# An antibody Fv against a MoaD/ThiS family protein

The starting design was an antibody Fv whose heavy and light chains sat around the C-terminal tail and neighboring surface of a MoaD/ThiS family protein from Actinomycetota. All structures and binding effects described here were computed, not measured.

Target: MITVRFFAAAADAAGTESLELDASGLESVGAVAEQLADRFGGELRRVIDRSSFLLNGERVETVHSIAPGDAIDVLPPFAGG

Starting design: VH: QVQLQESGAELVRPGASVKLSCKASGYTSTDYYMNWVKQRPGQGLEWIGNIYPGDGETNYNQKFKDKATLTVDKSSNTAYIQLSSPTSEDSAVYYCTREDSVTSYWGQGTTLTVSA VL: DIQLTQSPALMSASPGEKVTMTCSASSSVMFVYWYQQKPRSSPKPWIYLTSYLYSGVPARFSGSGSGTSYSLTISSMEAEDAATYYCQQGMESPLTFGGGTKLELK

This is the structural model for those sequences.
């Protein structure tokens, strides 16, 4: 299980500020992001595709690996419309 | 390495439309918003708006929606700001920036002078 | 629009003094960003997400705050820290900046 937190436009698009995700079979931050985009639909997909990510409070690229108990923060770009 | 190279200083007469440019290099320009920021002499910073070159999405500060038009040329990785009907209030340094929640890159700024 | 009010507008400090300046938001923001600007130069990214220093920023700088109240602190003033500092919020359109705090060496 991993924790995902959504900020600003990402929270609006996801309809929640956080969730627990069963990441079995997901190997990277990018794989998590893709699963979230698939789950919540096109609005979150647009936001996530343009977002930056923190892994346990540190900035990471989407290729970065994940582990059980990790926390991912989804940080959208500066103030889109 | 990320670089934002802005066009050179401009001196224009009131009402003469002007277009400033910002050439991006060192990254995939279609993946990031390009922002524009205005700074008048001795004053603070104002966000004008941004554009996402990947799909052409623009977001404007309502204060500037009738003044500024943001465009991109994807083939040259160049973003533009066009200012309509310039007045002395438009005399400022204009910065292009690539900003998101965790990174920030600024061009060197372009000084625009609108002489009365 | 979210207004950011920086205080004080102007301050001075001697080398070695602790410096604290504030940024107050008209409504709650999640994060604040700080920029350092010297004359004839573009603003330099300084602090992101309230408290993280950009690469190359001296460790004597720190940022803190939440909700509507944020601050930038220099633990021990150095001559090179004389500059104007701007705060910014980026989570709600339009992006807005504070009016700046000019820090002078005394």
């Amino acid at each position: 299980m991993i924790t995902v937190r959504f900020f600003a436009a990402a929270a609006d698009a996801a309809g929640t500020e956080s969730l627990e995700l069963d990441a079995s079979g997901l190997e990277s931050v990018g794989a998590v992001a893709e699963q979230l985009a698939d789950r919540f639909g096109g609005e979150l997909r647009r936001v996530i595709d343009r977002s930056s990510f923190l892994l346990n409070g540190e900035r990471v690229e989407t290729v970065h690996s994940i582990a059980p108990g990790d926390a991912i923060d989804v940080l959208p770009p500066f103030a889109g419309g | 390495q990320v670089q934002l190279q802005e066009s050179g200083a401009e001196l224009v007469r009131p009402g003469a439309s002007v277009k400033l440019s910002c050439k991006a290099s060192g990254y995939t320009s279609t993946d990031y918003y390009m922002n524009w920021v205005k700074q008048r002499p001795g004053q603070g910073l104002e966000w004008i708006g941004n554009i996402y070159p990947g799909d052409g999405e623009t977001n404007y500060n309502q204060k500037f929606k009738d003044k500024a038009t943001l465009t991109v040329d994807k083939s040259s990785n160049t973003a533009y700001i066009q200012l309509s009907s310039p007045t002395s209030e438009d005399s400022a340094v204009y910065y292009c920036t690539r900003e998101d929640s965790v990174t920030s890159y600024w061009g060197q700024g372009t000084t625009l002078t609108v002489s009365a | 629009d979210i207004q950011l009010t920086q205080s004080p507008a102007l301050m001075s400090a001697s080398p070695g003094e602790k410096v604290t300046m504030t940024c107050s938001a008209s409504s709650s923001v999640m994060f604040v960003y700080w920029y350092q600007q010297k004359p004839r130069s573009s603003p330099k990214p300084w602090i992101y997400l309230t408290s993280y220093l950009y690469s190359g920023v001296p460790a004597r700088f720190s940022g803190s705050g939440s909700g509507t109240s944020y601050s930038l602190t220099i633990s021990s003033m150095e001559a090179e820290d004389a500059a104007t500092y701007y705060c910014q919020q980026g989570m709600e359109s339009p992006l807005t900046f504070g009016g700046g705090t000019k820090l002078e060496l005394k």

Numbering is sequential along each chain, not by an antibody scheme. Binder residues are marked heavy or light; unmarked residues are the target's.

Heavy Asp55 and heavy Glu57 formed salt bridges with a target helix, while light-chain loops covered hydrophobic Phe7, Leu54 and Leu75. Both chains met at Phe78 in the tail.

## The tail and the basic helix

In round 1, heavy Ser101→Val + light Leu95→Trp decreased predicted affinity. The serine had hydrogen-bonded to the Pro76 backbone, and the leucine had rested against Phe78 and Ala79. The variant could not be placed reliably, so crowding of the tail is only a possible explanation.

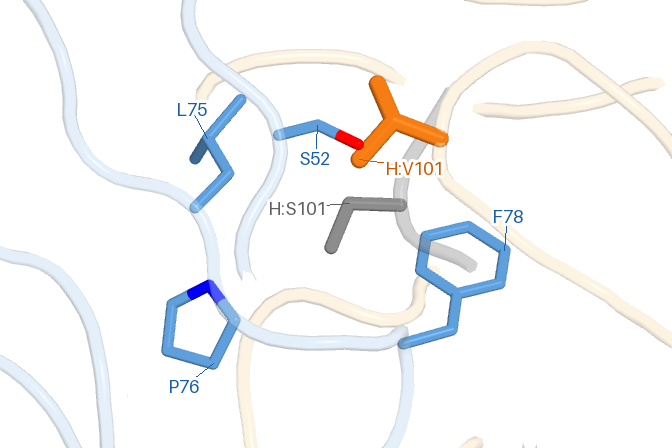
Heavy Ser101→Val is shown near Leu75 and Pro76, with the old side chain gray, the new one orange and target residues blue. The close-ups each come from a single predicted structure, whose polar contacts are dashed; the description keeps to bonds found in a majority of the models.

Round 2, heavy Glu57→Asp + heavy Asp100→Trp, was computed to be highly unfavorable. The glutamate had paired with Arg46 and Arg50, and heavy Asp100 had hydrogen-bonded to Ser52. No dependable pose emerged; the shorter acid may have lacked reach, or the tryptophan room.

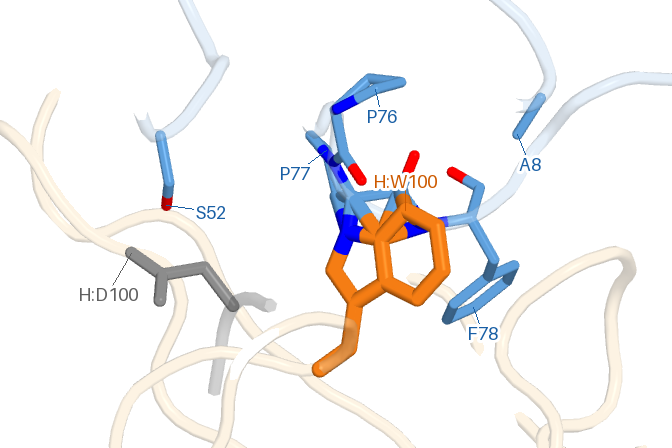
Heavy Asp100→Trp is shown with Ser52, Pro77 and Phe78.

## The hydrophobic face

Round 3 combined heavy Glu99→Phe + light Met30→Glu + light Met91→Phe, and predicted affinity increased greatly. An aromatic ring replaced an acid against Phe78, plausibly sparing the cost of burying a charge. Light Glu30 kept the Phe7 contact and added a hydrogen bond to the Ala8 backbone, while light Phe91 pressed against Ala8, which methionine had only grazed. All three entered the incumbent, their separate contributions unknown.

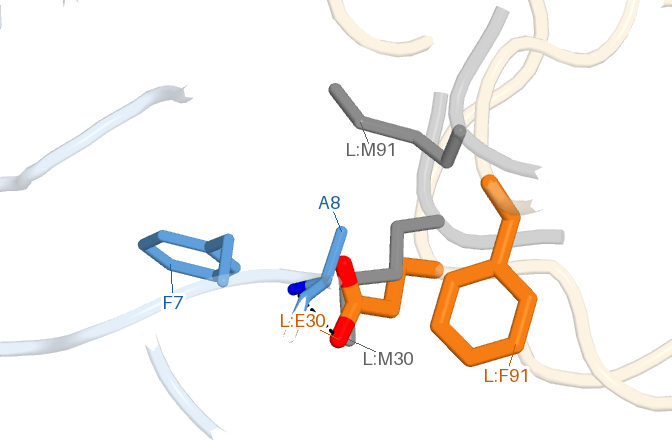
Light Met30→Glu + light Met91→Phe are shown beside Phe7 and Ala8.

In round 4, the predicted effect of heavy Asp100→Gly + light Glu30→Arg was strongly negative. The aspartate had only brushed the target, whereas the glutamate had engaged Phe7 and Ala8. Glycine may have loosened its loop, and arginine cannot accept hydrogen bonds as glutamate does, but no reliable pose was available to check either idea.

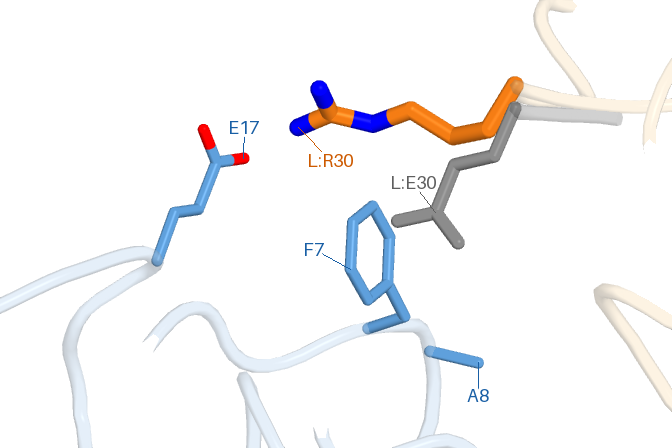
Light Glu30→Arg is overlaid on the earlier pose near Phe7, Ala8 and Glu17.

Round 5, light Leu49→Trp + light Tyr52→Phe + light Leu95→Gln, was predicted to destabilize the complex severely. The tryptophan traded Leu54 for Phe7, and light Phe31 lost Phe7, suggesting competition for space. The new phenylalanine lay against Gly57. Glutamine hydrogen-bonded to the Ala79 backbone but put a polar group against Phe78.

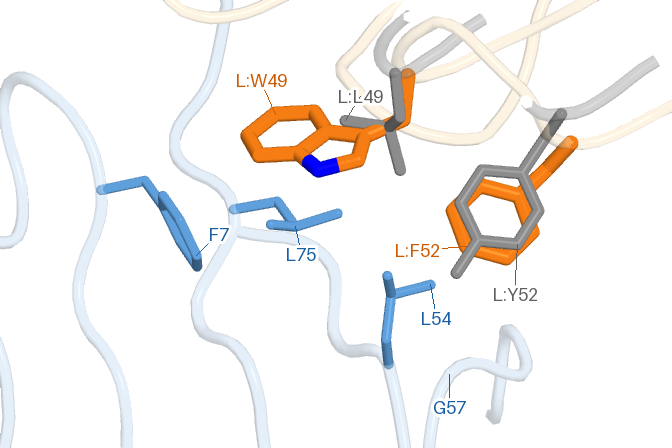
Light Leu49→Trp + light Tyr52→Phe appear with Phe7, Leu54, Gly57 and Leu75.

## The loops flanking the tail

Round 6 introduced light Val29→Ile + light Glu92→His and was computed to be favorable. Neither position touched the target steadily, before or after. However, light Phe91 gained Leu75 and Pro76, and light Gly90 formed a backbone hydrogen bond with Ala79, while light Glu30 lost its bond to Ala8. The replacements may have acted indirectly, by repositioning loops. Both were carried forward.

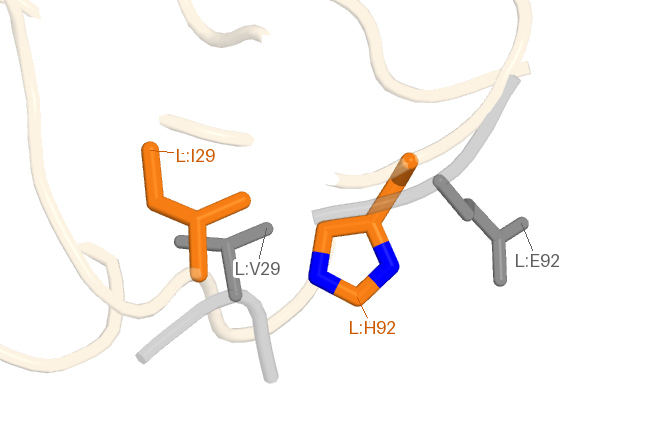
Light Val29→Ile + light Glu92→His are shown with no target residue close enough to draw.

With heavy Asn59→Thr + light Gln88→Ile + light Gly90→Ile, round 7 was expected to give a weaker binder. The threonine reached Phe78 and light Ile90 kept the backbone bond to Ala79, but light Ile88 made no steady contact. Heavy Phe99 lost Phe78 and heavy Trp47 lost Ala79, suggesting that the tail had been reseated less comfortably.

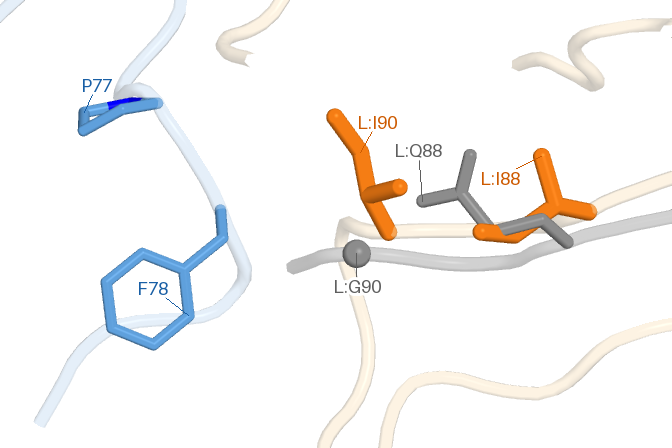
Light Gly90→Ile + light Gln88→Ile are shown near Pro77 and Phe78.

Round 8, heavy Ser101→Ala + heavy Thr103→Glu + light Leu95→Pro, left predicted affinity essentially unchanged. Glutamate formed a salt bridge with Arg59, which threonine had scarcely reached. Alanine kept Leu75 and proline kept Ala79, but both positions lost Phe78. Gains and losses may have cancelled, and the incumbent stayed.

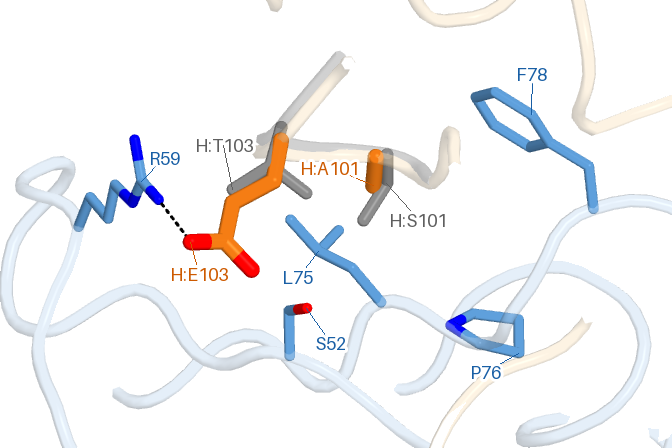
Heavy Ser101→Ala + heavy Thr103→Glu appear with Arg59, Leu75 and Phe78.

## The polar rim and the aromatic center

In round 9, heavy Asp55→Trp + heavy Asn59→Gln + light Glu30→Ser sharply decreased predicted affinity. The aspartate's salt bridge with Arg50 vanished, and tryptophan found no steady partner. Glutamine hydrogen-bonded to the Gly81 backbone and serine touched Phe7, apparently too little to compensate.

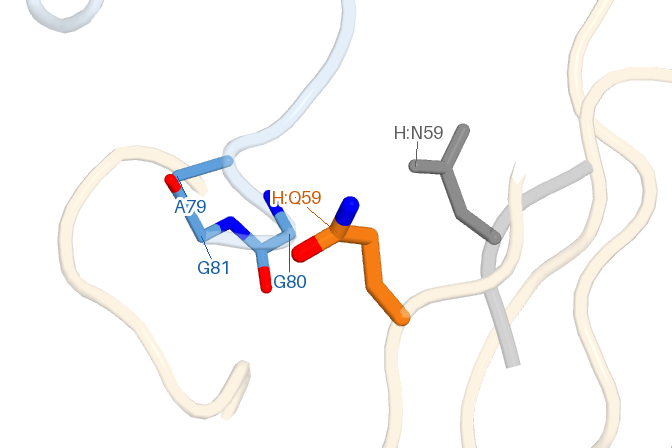
Heavy Asn59→Gln is shown beside Ala79, Gly80 and Gly81.

Round 10 tried heavy Asn50→Val + heavy Phe99→Trp + light Tyr52→Arg, with a negative predicted effect. Valine settled against Ala79, tryptophan retained Phe78, and arginine preserved the hydrogen bond to the Gly57 backbone. The cost may have arisen elsewhere, as heavy Val102 and light Gly90 lost their backbone bonds to Arg59 and Ala79, respectively.

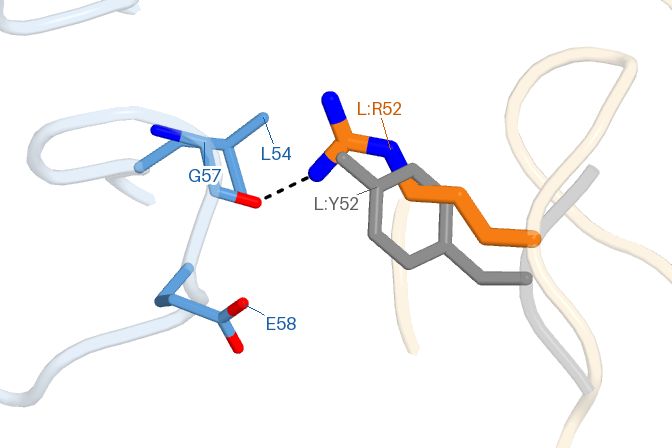
Light Tyr52→Arg is shown with Leu54, Gly57 and Glu58.

Heavy Met34→Ile + light Gly90→Ala + light Phe91→Arg, in round 11, was expected to give a much weaker binder. Arginine gained a salt bridge with Asp12 but surrendered the ring's packing against Leu75, Pro76 and Phe78. Alanine touched Phe78 without keeping the backbone bond to Ala79, and heavy position 34 still made no steady contact. An ion pair was probably a poor exchange for that hydrophobic cover.

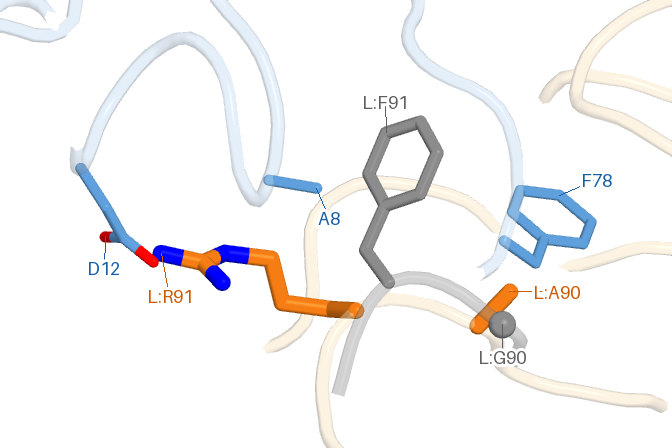
Light Phe91→Arg + light Gly90→Ala appear near Ala8, Asp12 and Phe78, with the old binder overlaid on the new pose.

Round 12, heavy Asp55→Gln + heavy Phe99→Tyr + light Tyr33→Met, was computed to be very unfavorable. Glutamine reduced the Arg50 salt bridge to a hydrogen bond. The new tyrosine met Pro77 instead of Phe78, and methionine lost the old ring's hold on Phe78. Both weaker charge pairing and disturbed aromatic packing could have contributed.

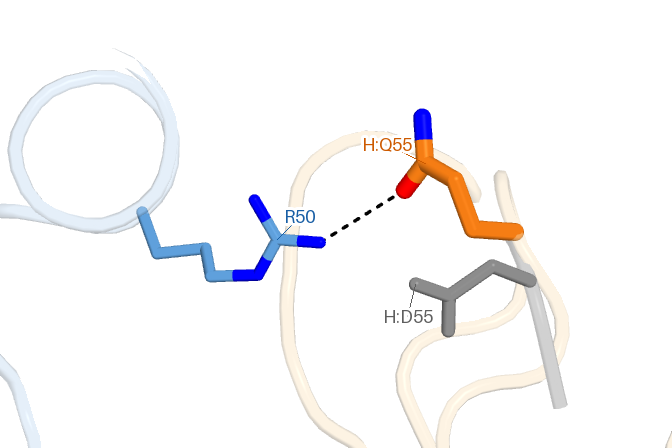
Heavy Asp55→Gln is shown beside Arg50.

For round 13, heavy Tyr33→Ser + heavy Val102→Gln, predicted affinity decreased steeply. Tyrosine had hydrogen-bonded to Arg50 and lain against both it and Pro77; the small serine kept none of this. Glutamine bonded to Ser52 and touched Leu54, Arg59 and Leu75, but lacked valine's backbone bond to Arg59. The missing ring is a plausible cause, though it was not tested alone.

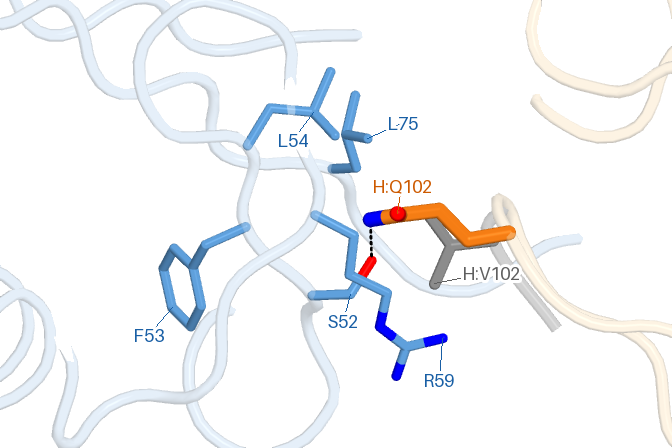
Heavy Val102→Gln appears with Ser52, Leu54, Arg59 and Leu75.

## The sheet edge and the base of the tail

Round 14 joined heavy Ser101→Ala + light Tyr52→Lys + light Leu95→Pro and was predicted to stabilize the complex. Lysine kept tyrosine's bond to the Gly57 backbone and added a salt bridge with Glu58. Alanine retained Leu75 and Phe78, while proline held only Ala79. The alanine and proline had also appeared in the neutral round 8, which points toward the lysine, although heavy Glu103 in that round clouds the comparison. All three replacements were kept.

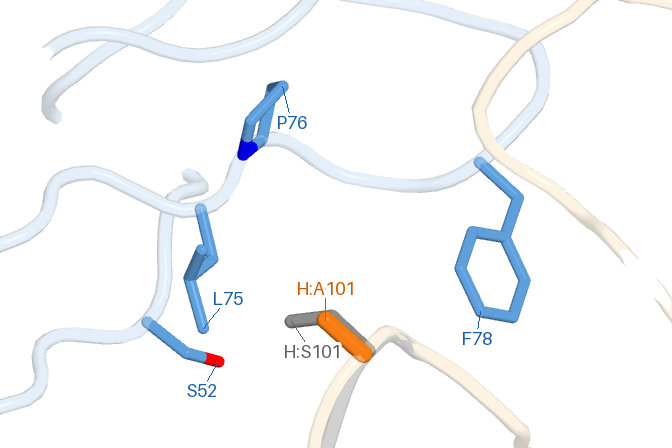
Heavy Ser101→Ala is shown with Ser52, Leu75, Pro76 and Phe78.

In round 15, the predicted effect of heavy Ala101→Pro + light Phe91→Leu was about neutral. Proline added a Pro76 contact, while leucine kept Pro76 and Phe78 but gave up Phe7, Ala8 and Leu75. Nonpolar packing at the base of the tail may have sufficed to offset those losses. The incumbent was retained.

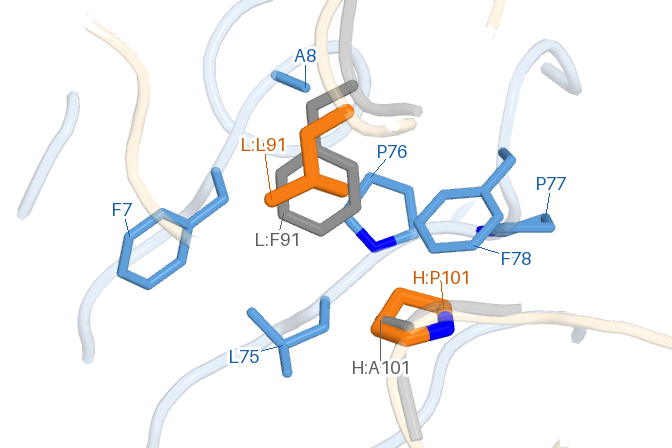
Light Phe91→Leu + heavy Ala101→Pro appear with Phe7, Ala8, Leu75, Pro76 and Phe78.

## The interface as a whole

The best design came from round 14 and was expected to be a much stronger binder than the start, with a confidently modelled interface. It carried heavy Glu99→Phe + heavy Ser101→Ala + light Val29→Ile + light Met30→Glu + light Tyr52→Lys + light Met91→Phe + light Glu92→His + light Leu95→Pro.

Final design: VH: QVQLQESGAELVRPGASVKLSCKASGYTSTDYYMNWVKQRPGQGLEWIGNIYPGDGETNYNQKFKDKATLTVDKSSNTAYIQLSSPTSEDSAVYYCTRFDAVTSYWGQGTTLTVSA VL: DIQLTQSPALMSASPGEKVTMTCSASSSIEFVYWYQQKPRSSPKPWIYLTSKLYSGVPARFSGSGSGTSYSLTISSMEAEDAATYYCQQGFHSPPTFGGGTKLELK

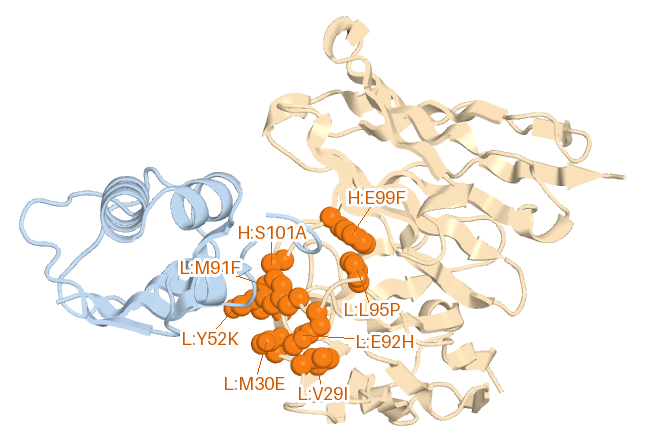
The final complex is shown with the target pale blue, the binder pale orange and side chains that differ from the start as orange spheres.

Because replacements always came in groups, preferences at single positions remain inferences. The predictions favored a nonpolar center around Leu75 and Phe78: phenylalanine at heavy 99, tyrosine at light 33, leucine at light 49, a compact residue at heavy 101, and phenylalanine or possibly leucine at light 91. At the rim they favored complementary charges, with heavy Asp55 and heavy Glu57 facing the helix arginines, heavy Tyr33 supporting Arg50, and light Lys52 reaching Glu58.

The predictions disfavored combinations that stripped Arg50 of its partners, enlarged light Gly90, put a charge at light 91, or introduced tryptophan into the interface. New polar contacts were best accommodated when the hydrophobic packing around the tail stayed largely intact.